Minibinder against an aspartyl protease family protein from Prevotellaceae: interface notes

The most distinctive residue of this site is a tyrosine in one of the target's strands, which the starting binder touched from several sides at once. The target was an aspartyl protease family protein from Prevotellaceae, and the binder was a 63-residue minibinder. Nothing here was measured at the bench: structures and binding effects alike were computed.

Target sequence: MESKALFSITFREPVRQLFSYVNIIHPITGQAKKIIALWDTGCTTSVITAPLAQELQLTQKDLSTFRGLGTVQQRPTYNLLLQFQKNIPAVPLHVVETDFIENEIDMLIGMDLIIQGDFHITGKDGNISFSFDYKGYQYPVLSTT

Starting binder sequence: MKRTRSRLVAAEYLSKNPDGSLSVAKKVFRHARNVRVLSARPADNDDPDEELFYVTVEYEPAV

In silico complex, binder last:
Amino acid sequence: MESKALFSITFREPVRQLFSYVNIIHPITGQAKKIIALWDTGCTTSVITAPLAQELQLTQKDLSTFRGLGTVQQRPTYNLLLQFQKNIPAVPLHVVETDFIENEIDMLIGMDLIIQGDFHITGKDGNISFSFDYKGYQYPVLSTT
Amino acid sequence: MKRTRSRLVAAEYLSKNPDGSLSVAKKVFRHARNVRVLSARPADNDDPDEELFYVTVEYEPAV
């Protein structure tokens, strides 16, 4: 049975930031929260804010090196489930913590997720639309000696 | 000094004042003062239970 994974948003003006509301779900407790995310192809790994991780009581998995704004930091990471729309199955994602994201944004959705599906942005008739169809694409690791 | 900012806002965080203007819930712009809604235009999605707006506000940064 093929699940519906496609969602889309159309803005009725030439927006320069691709926002969506998404649900973040704790993978163990099932506690969920609707939050505002920014889709960012310049971000190699997805991030959430520390207050959000604390509110959901996410379990720290590891420390990861995070580079941004001219700094290098060791930050906690978490596993979570991400749901783009209520009728779309949630997908797993491993995220890095950050202290804040501008414009009161809770999450950046980066290339780590985007390359796992089909992402489109179109401009037509003064509107900006984007869509994501999660496919679960996997990228094999090439062996080295 | 006043600044502007735009963001997607779910309809549940907007309210209409008696004069026809809009107000936005404090939690949407927690670190802003004197927030005034300049515009709110619908953003379309395919969830009939979720009404969304692209909102532009004028605000003062928090002290």

That tyrosine was target Y21. In the starting model, binder R7 hydrogen-bonded to it, the backbone of binder A10 did the same, and binder L8, A10, Y13 and L52 lay against it. Around it, the target offered a greasy patch (F11, F19 and I36) that met binder L8 and Y54. Charged target residues ringed the patch: R12 and K34 faced binder acids D44 and E50, while E104 met binder R30 and H31. Each mutant below was compared with the baseline, meaning the best design up to that point.

Mutant 1. Computationally, the binder carrying P18A/K27Q bound comparably to the baseline. Both edits sat in binder loops, and neither P18 nor K27 had a steady contact with the target. A18 and Q27 had none either. With no contact made or lost at either position, a neutral prediction was unsurprising. The baseline stayed as it was.

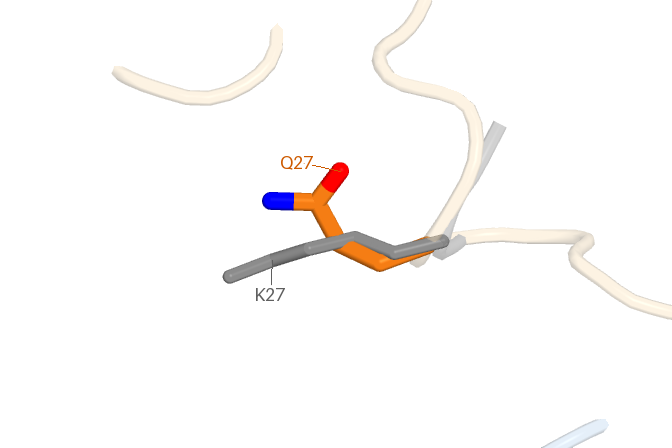
Binder edit K27Q, with the old side chain in gray and the new one in orange; target residues are drawn in blue in these close-ups, but none was near enough to appear here. Here and below, any dashes link polar atoms that lie close in one sampled model; a bond that most other predictions lack is treated as absent in the text.

Mutant 2. E50Y, in a binder loop, may have rendered the binder far less potent than the baseline at binding the target, according to the prediction. E50 had formed a salt bridge with target K34. Y50 lay against K34 and Y21 instead, so the position gained contact area but gave up its charge pair. Elsewhere, the side chain of R7 picked up a hydrogen bond to the backbone of target E104, and D46 lost its salt bridge with target K4. A likely reason for the drop is that a neutral ring cannot replace a negative charge opposite a lysine. The edit was not kept.

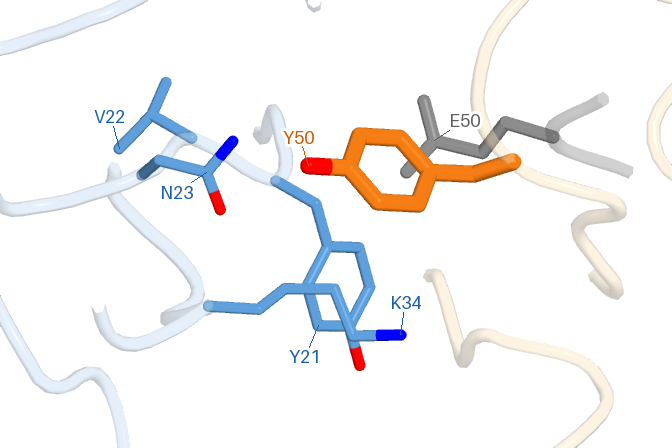
Binder edit E50Y, drawn with target residues Y21, V22, N23 and K34.

Mutant 3. In a binder loop, D46S was predicted to strengthen binding to the target relative to the baseline. D46 had made a salt bridge with target K4 and a hydrogen bond to target Q85. S46 gave up the salt bridge but kept the bond to Q85. Its side chain also hydrogen-bonded to the backbone of target L6 and S8, its own backbone paired with that of S8, and it nestled against F7 and S8. Nearby, R5 gained a hydrogen bond to target N103 and D44 gained contact with T10, while P42 lost R12 and A43 lost F11. Serine is small and can hydrogen-bond without carrying a charge, which probably suited this stretch of exposed backbone. D46S was carried into the new baseline.

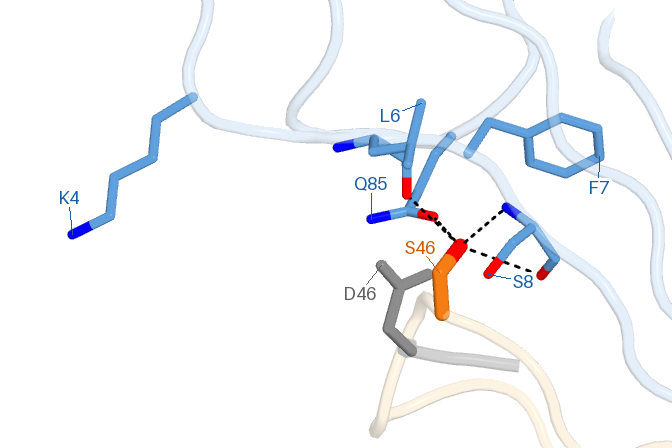
Binder edit D46S, drawn with target residues K4, L6, F7, S8 and Q85.

Mutant 4. Computationally, the binder carrying L8I/V9I bound unfavorably compared with the baseline. Both edits were in the binder's first strand. I8 rested on the same target residues as L8 had (F11, F19, S20 and Y21), but the backbone hydrogen bond from position 8 to Y21 disappeared. Position 9 made only slight contact with Y21 before and after. D44 also lost its contact with T10. Isoleucine is as large as leucine but branches closer to the backbone, and that change of shape may have cost the strand its bond. The two edits were not separated, and neither was kept.

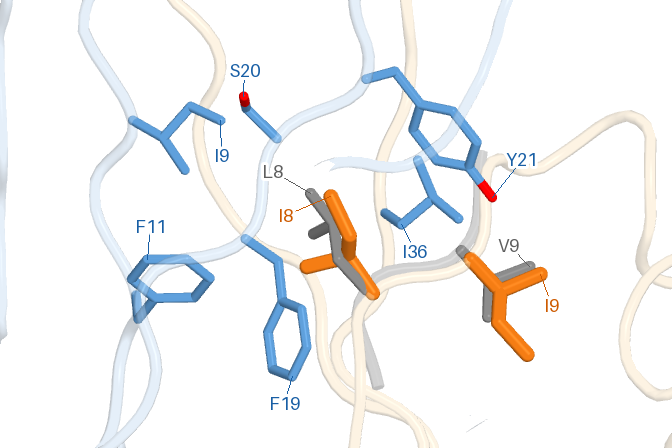
Binder edits L8I and V9I, drawn with target residues I9, F11, F19, S20, Y21 and I36.

Mutant 5. R7V/S46L, one edit in the first strand and one in a loop, may have rendered the binder far less potent than the baseline, again as a prediction. R7 had touched target F19, I36 and N103 and hydrogen-bonded to Y21; V7 reached only F19. L46 kept the backbone pairing with S8 and lay against L6 and S8, but lost F7, the bond to Q85 and the side-chain bonds to the target's backbone. R5 lost its hydrogen bond to N103, L8 its contact with S20, and D44 its contact with T10, while P42 regained R12. Both new side chains are nonpolar and cannot hydrogen-bond, which plausibly hurt, though the shares of the two edits cannot be told apart. The baseline was unchanged.

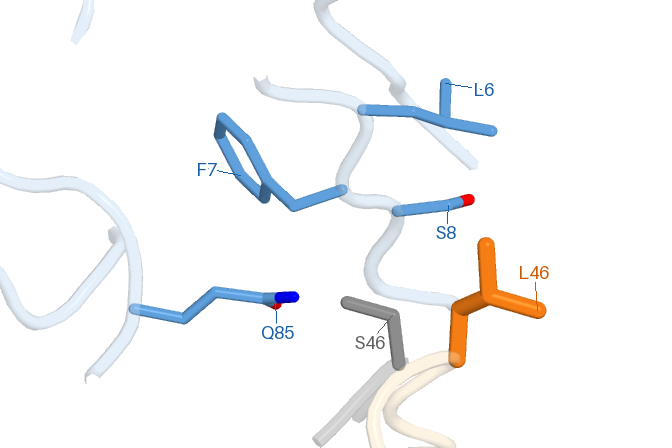
Binder edit S46L, drawn with target residues L6, F7, S8 and Q85.

Mutant 6. In two binder loops, Y13F/D44P was predicted to leave binding to the target about as it was. F13 lay against target Y21 just as Y13 had. P44 lost the salt bridge with target R12 but still touched R12 and T10, and its backbone still paired with that of T10. N45 gained contact with target I9. The preserved aromatic ring at 13 and backbone pairing at 44 may explain why so little changed. Neither edit was adopted.

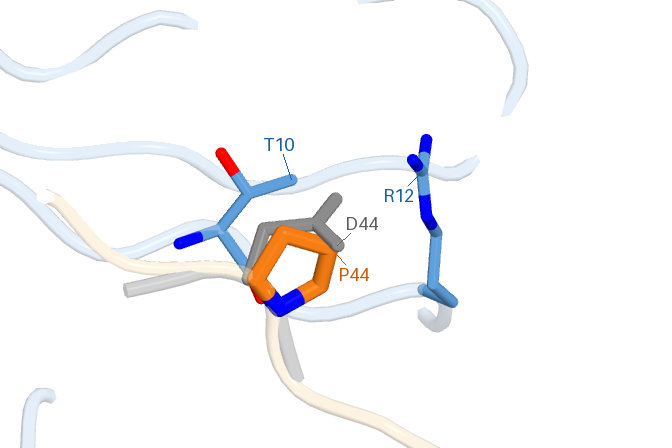
Binder edit D44P, drawn with target residues T10 and R12.

Mutant 7. Computationally, the binder carrying H31Y/N45S bound favorably compared with the baseline. Both edits were in loops. Y31 kept its backbone hydrogen bond to target E104 and its contact with that residue, but lost the side-chain hydrogen bond that H31 had made. S45, like N45, only grazed target S8 and I9, and no longer reached Q85. R7 gained contact with I105. Against that, R5 lost its bond to N103, D44 its contact with T10, and E50 its salt bridge with K34. The contacts do not explain the predicted gain, and the two edits were not tested apart. Both joined the baseline.

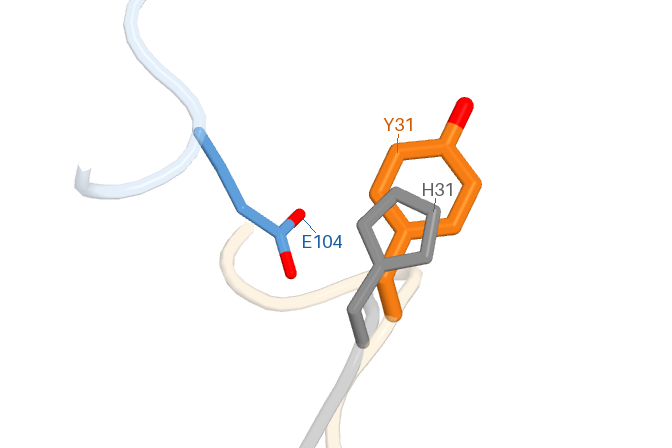
Binder edit H31Y, drawn with target residue E104.

Mutant 8. L8I/R41V, in the binder's first and fourth strands, may have rendered the binder less potent than the baseline, by prediction. I8 touched the same five target residues as L8: F11, F19, S20, Y21 and I36. R41 had formed a salt bridge with target E13, whereas V41 merely rested against it. R5 regained its bond to N103, and R7 lost I105. Valine has no charge to offer a glutamate, so the lost salt bridge may have contributed, but L8I was present too. The baseline stood.

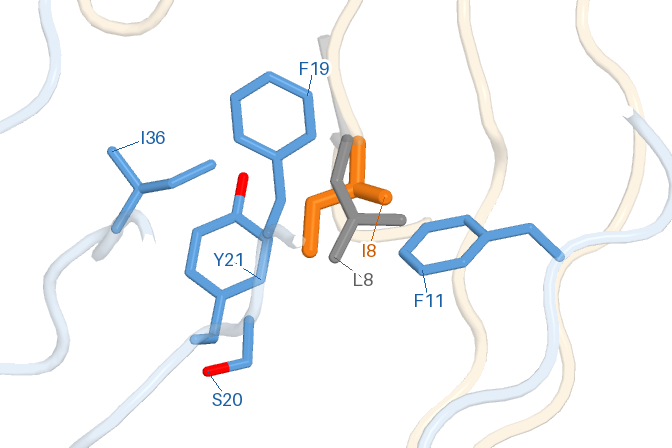
Binder edit L8I, drawn with target residues F11, F19, S20, Y21 and I36.

Mutant 9. In the first strand and a loop of the binder, A10K/D44S was predicted to weaken binding to the target. K10 still touched target Y21 but lost the backbone hydrogen bond that A10 had made to it. S44 replaced the salt bridge with R12 by a hydrogen bond and kept its backbone pairing with T10. E50 regained its salt bridge with K34, yet S6 lost its backbone bond to N103, and R7 lost both N103 and I105. Lysine is much bulkier than alanine, which may have disturbed the strand, though D44S could have played a part. Neither edit was kept.

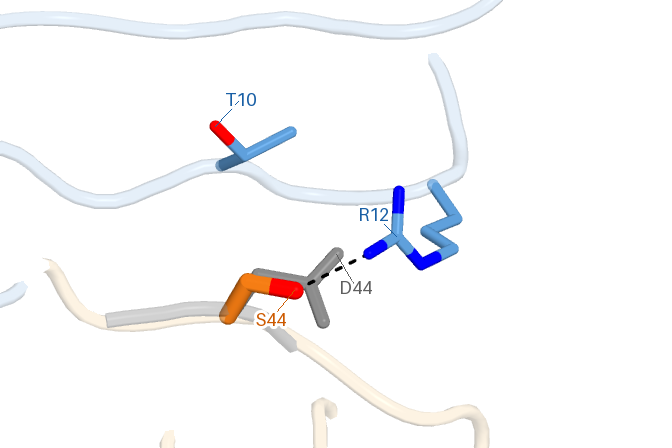
Binder edit D44S, drawn with target residues T10 and R12.

Mutant 10. Computationally, the binder carrying Y31H/R41H bound comparably to the baseline. The first edit, in a loop, restored the starting residue; the second was in the fourth strand. H31 kept the backbone bond and contact with target E104 and recovered its side-chain hydrogen bond. H41 exchanged the salt bridge with target E13 for a hydrogen bond, and R7 lost I105. Both histidines remained polar partners for a glutamate, which may be why little changed. The result also leaves open how much H31Y had contributed earlier. The baseline kept Y31 and R41.

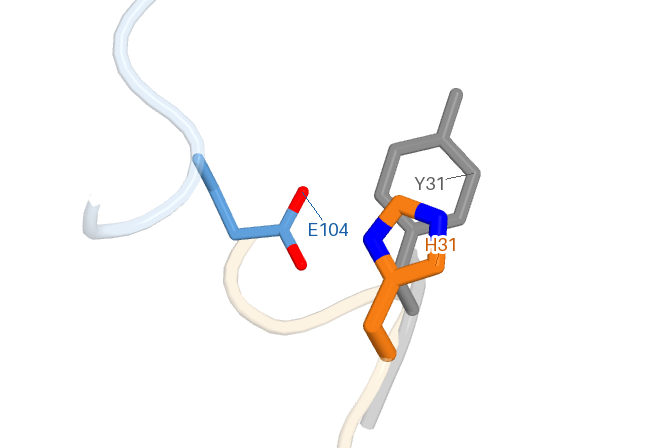
Binder edit Y31H, drawn with target residue E104.

Mutant 11. R30K, in a binder loop, may have rendered the binder about equally potent, as predicted against the baseline. R30 had formed salt bridges with target E104 and D106. K30 formed neither, but its backbone still hydrogen-bonded to E104. The retained backbone bond may have mattered more in the model than the charge pairs. The edit was not adopted at this point.

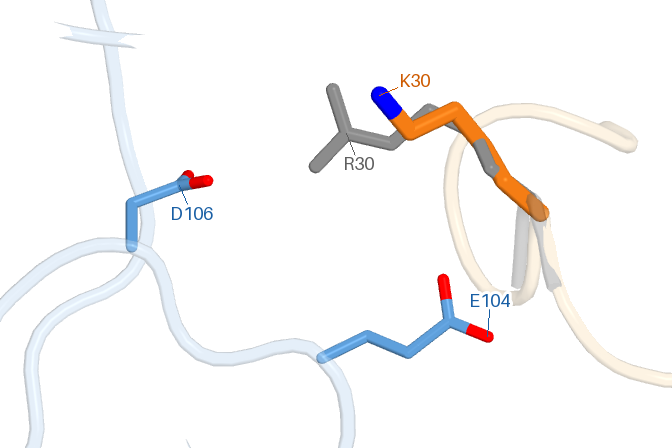
Binder edit R30K, drawn with target residues E104 and D106.

Mutant 12. In two binder loops, R30K/A43V was predicted to strengthen binding to the target. K30 again lost the salt bridges with E104 and D106 and kept its backbone bond to E104. A43 had only brushed target T10 and F11, while V43 settled firmly against F11. R41 also gained contact with E13 beside its salt bridge, and L8 lost F11. Since R30K alone had been neutral, the gain points toward A43V, where a larger nonpolar side chain probably suited the phenylalanine; a joint effect remains possible. Both edits entered the baseline.

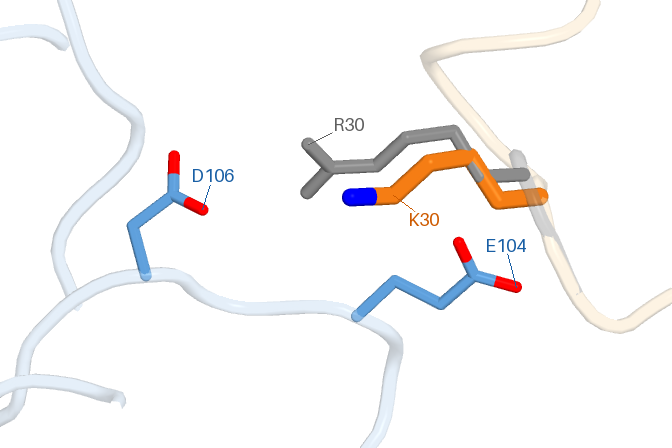
Binder edit R30K, in the mutant that also carried A43V, drawn with target residues E104 and D106.

Mutant 13. Computationally, the binder carrying E12I/D47E bound very unfavorably compared with the baseline. Both edits were in loops. E12 had formed a salt bridge with target K34, and D47 had touched target Q85 and bonded to it through its backbone. The mutant's placement on the target could not be predicted with confidence, so its new contacts cannot be read. Isoleucine cannot pair with a lysine's charge, which may have hurt, but D47E cannot be cleared. Neither was kept.

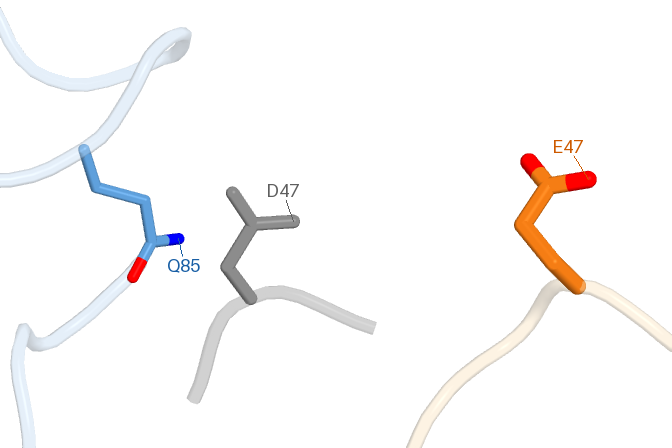
Binder edit D47E, laid onto the earlier design's pose and drawn with target residue Q85.

Mutant 14. L8F/Y31V, in the first strand and a loop, may have rendered the binder far less potent than the baseline, by prediction. F8 touched target F11, F19, S20 and Y21 but lost I36. V31 kept the backbone bond to E104 and lost the contact its ring had made, while K30 moved against E104. R5 lost N103, S6 lost its backbone bond to N103, and R7 lost F19. Phenylalanine is larger than leucine and may have crowded its neighbors, though Y31V could share the blame. The baseline was retained.

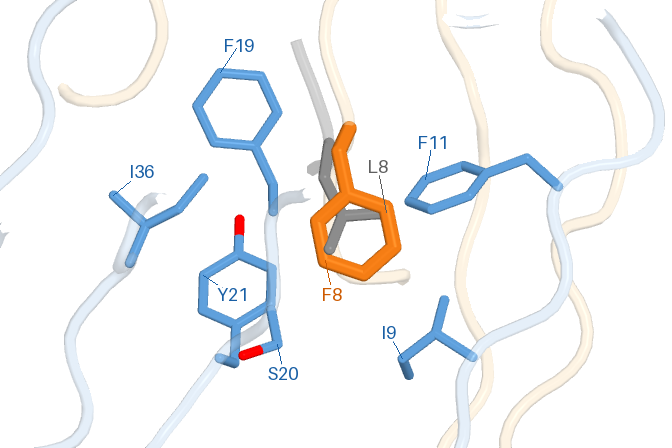
Binder edit L8F, drawn with target residues I9, F11, F19, S20, Y21 and I36.

Mutant 15. In the binder's first strand, L8V/A10G was predicted to weaken binding to the target. V8 reached F11, F19 and Y21 but lost S20 and I36. G10 kept its backbone bond to Y21 but no longer lay against it. D49 gained target K86, while R7 lost N103 and I105, and R41 lost its contact with E13. Both edits removed nonpolar bulk, a plausible cause that does not separate them. Neither was carried forward.

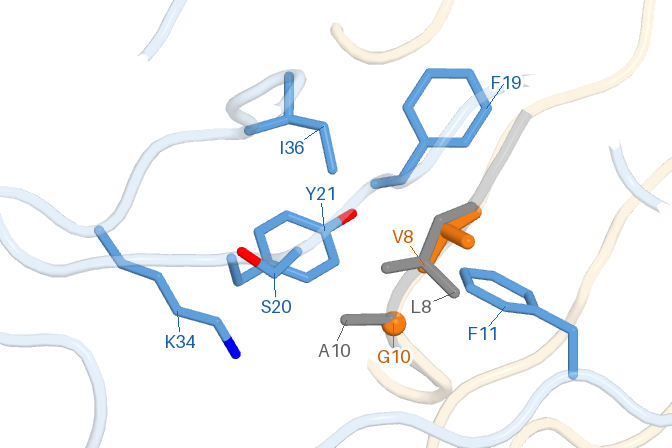
Binder edits L8V and A10G, drawn with target residues F11, F19, S20, Y21, K34 and I36.

Mutant 16. Computationally, the binder carrying V9T, in the first strand, bound very unfavorably compared with the baseline. V9 had made only slight contact with target Y21, and the mutant had no trustworthy predicted placement, so contacts do not explain the drop. Threonine is close to valine in size but polar, and the edit may have troubled the binder's own fold more than the interface. It was not kept.

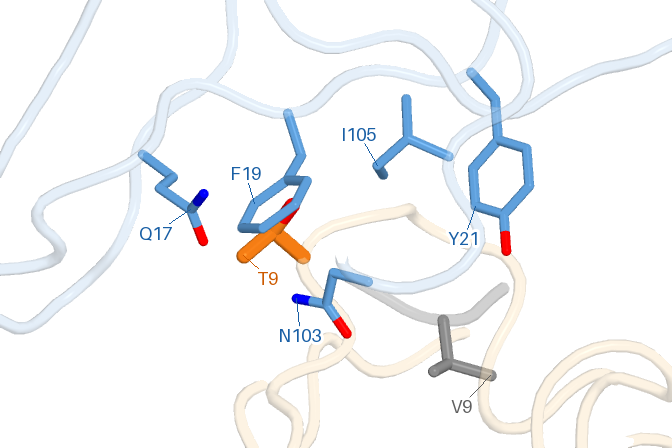
Binder edit V9T, laid onto the earlier design's pose and drawn with target residues Q17, F19, Y21, N103 and I105.

The best design was therefore the one from mutant 12, which carried D46S, H31Y, N45S, R30K and A43V. It was predicted to bind far better than the starting binder, with a confidently modelled interface.

Final binder sequence: MKRTRSRLVAAEYLSKNPDGSLSVAKKVFKYARNVRVLSARPVDSSDPDEELFYVTVEYEPAV

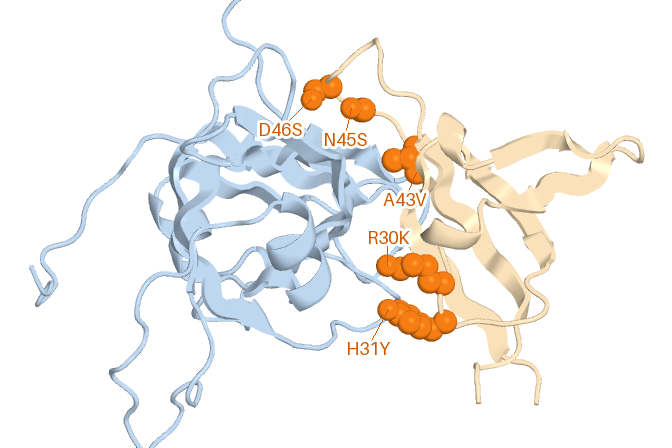
The whole final complex, with the target in pale blue, the binder in pale orange, and the side chains that differ from the start shown as orange spheres.

What this target wants from a binder

The predictions favored a first strand that holds target Y21 and the greasy patch beside it. Leucine looked best at position 8: isoleucine, valine and phenylalanine all came out worse, though always alongside another edit. Valine at 9 seemed important despite its slight contact, since threonine alone was predicted to be very damaging. A small alanine at 10 and a long, polar arginine at 7 were also favored, with the doubt that their replacements were tested only in pairs.

In the loops, the clearest single gain was a small, polar serine at 46, set against the backbone of target L6 and S8. A nonpolar valine at 43 appeared to suit F11. An acid was favored over tyrosine at 50, near K34, even though the modelled salt bridge there came and went; an acid at 12 may serve the same lysine. At 41, arginine or histidine seemed to suit E13 better than valine did. Position 30 accepted arginine or lysine, and 31 accepted histidine or tyrosine, with the backbone bonds to E104 kept throughout. At 44, the backbone pairing with T10 persisted in every variant, and the salt bridge with R12 looked dispensable in at least one pairing.

The predictions advise against trading the acid at 50 for an aromatic ring, putting a polar residue at 9, or reshaping the leucine at 8. They also urge caution with nonpolar replacements at 7, 12 and 46, where the evidence comes from paired edits.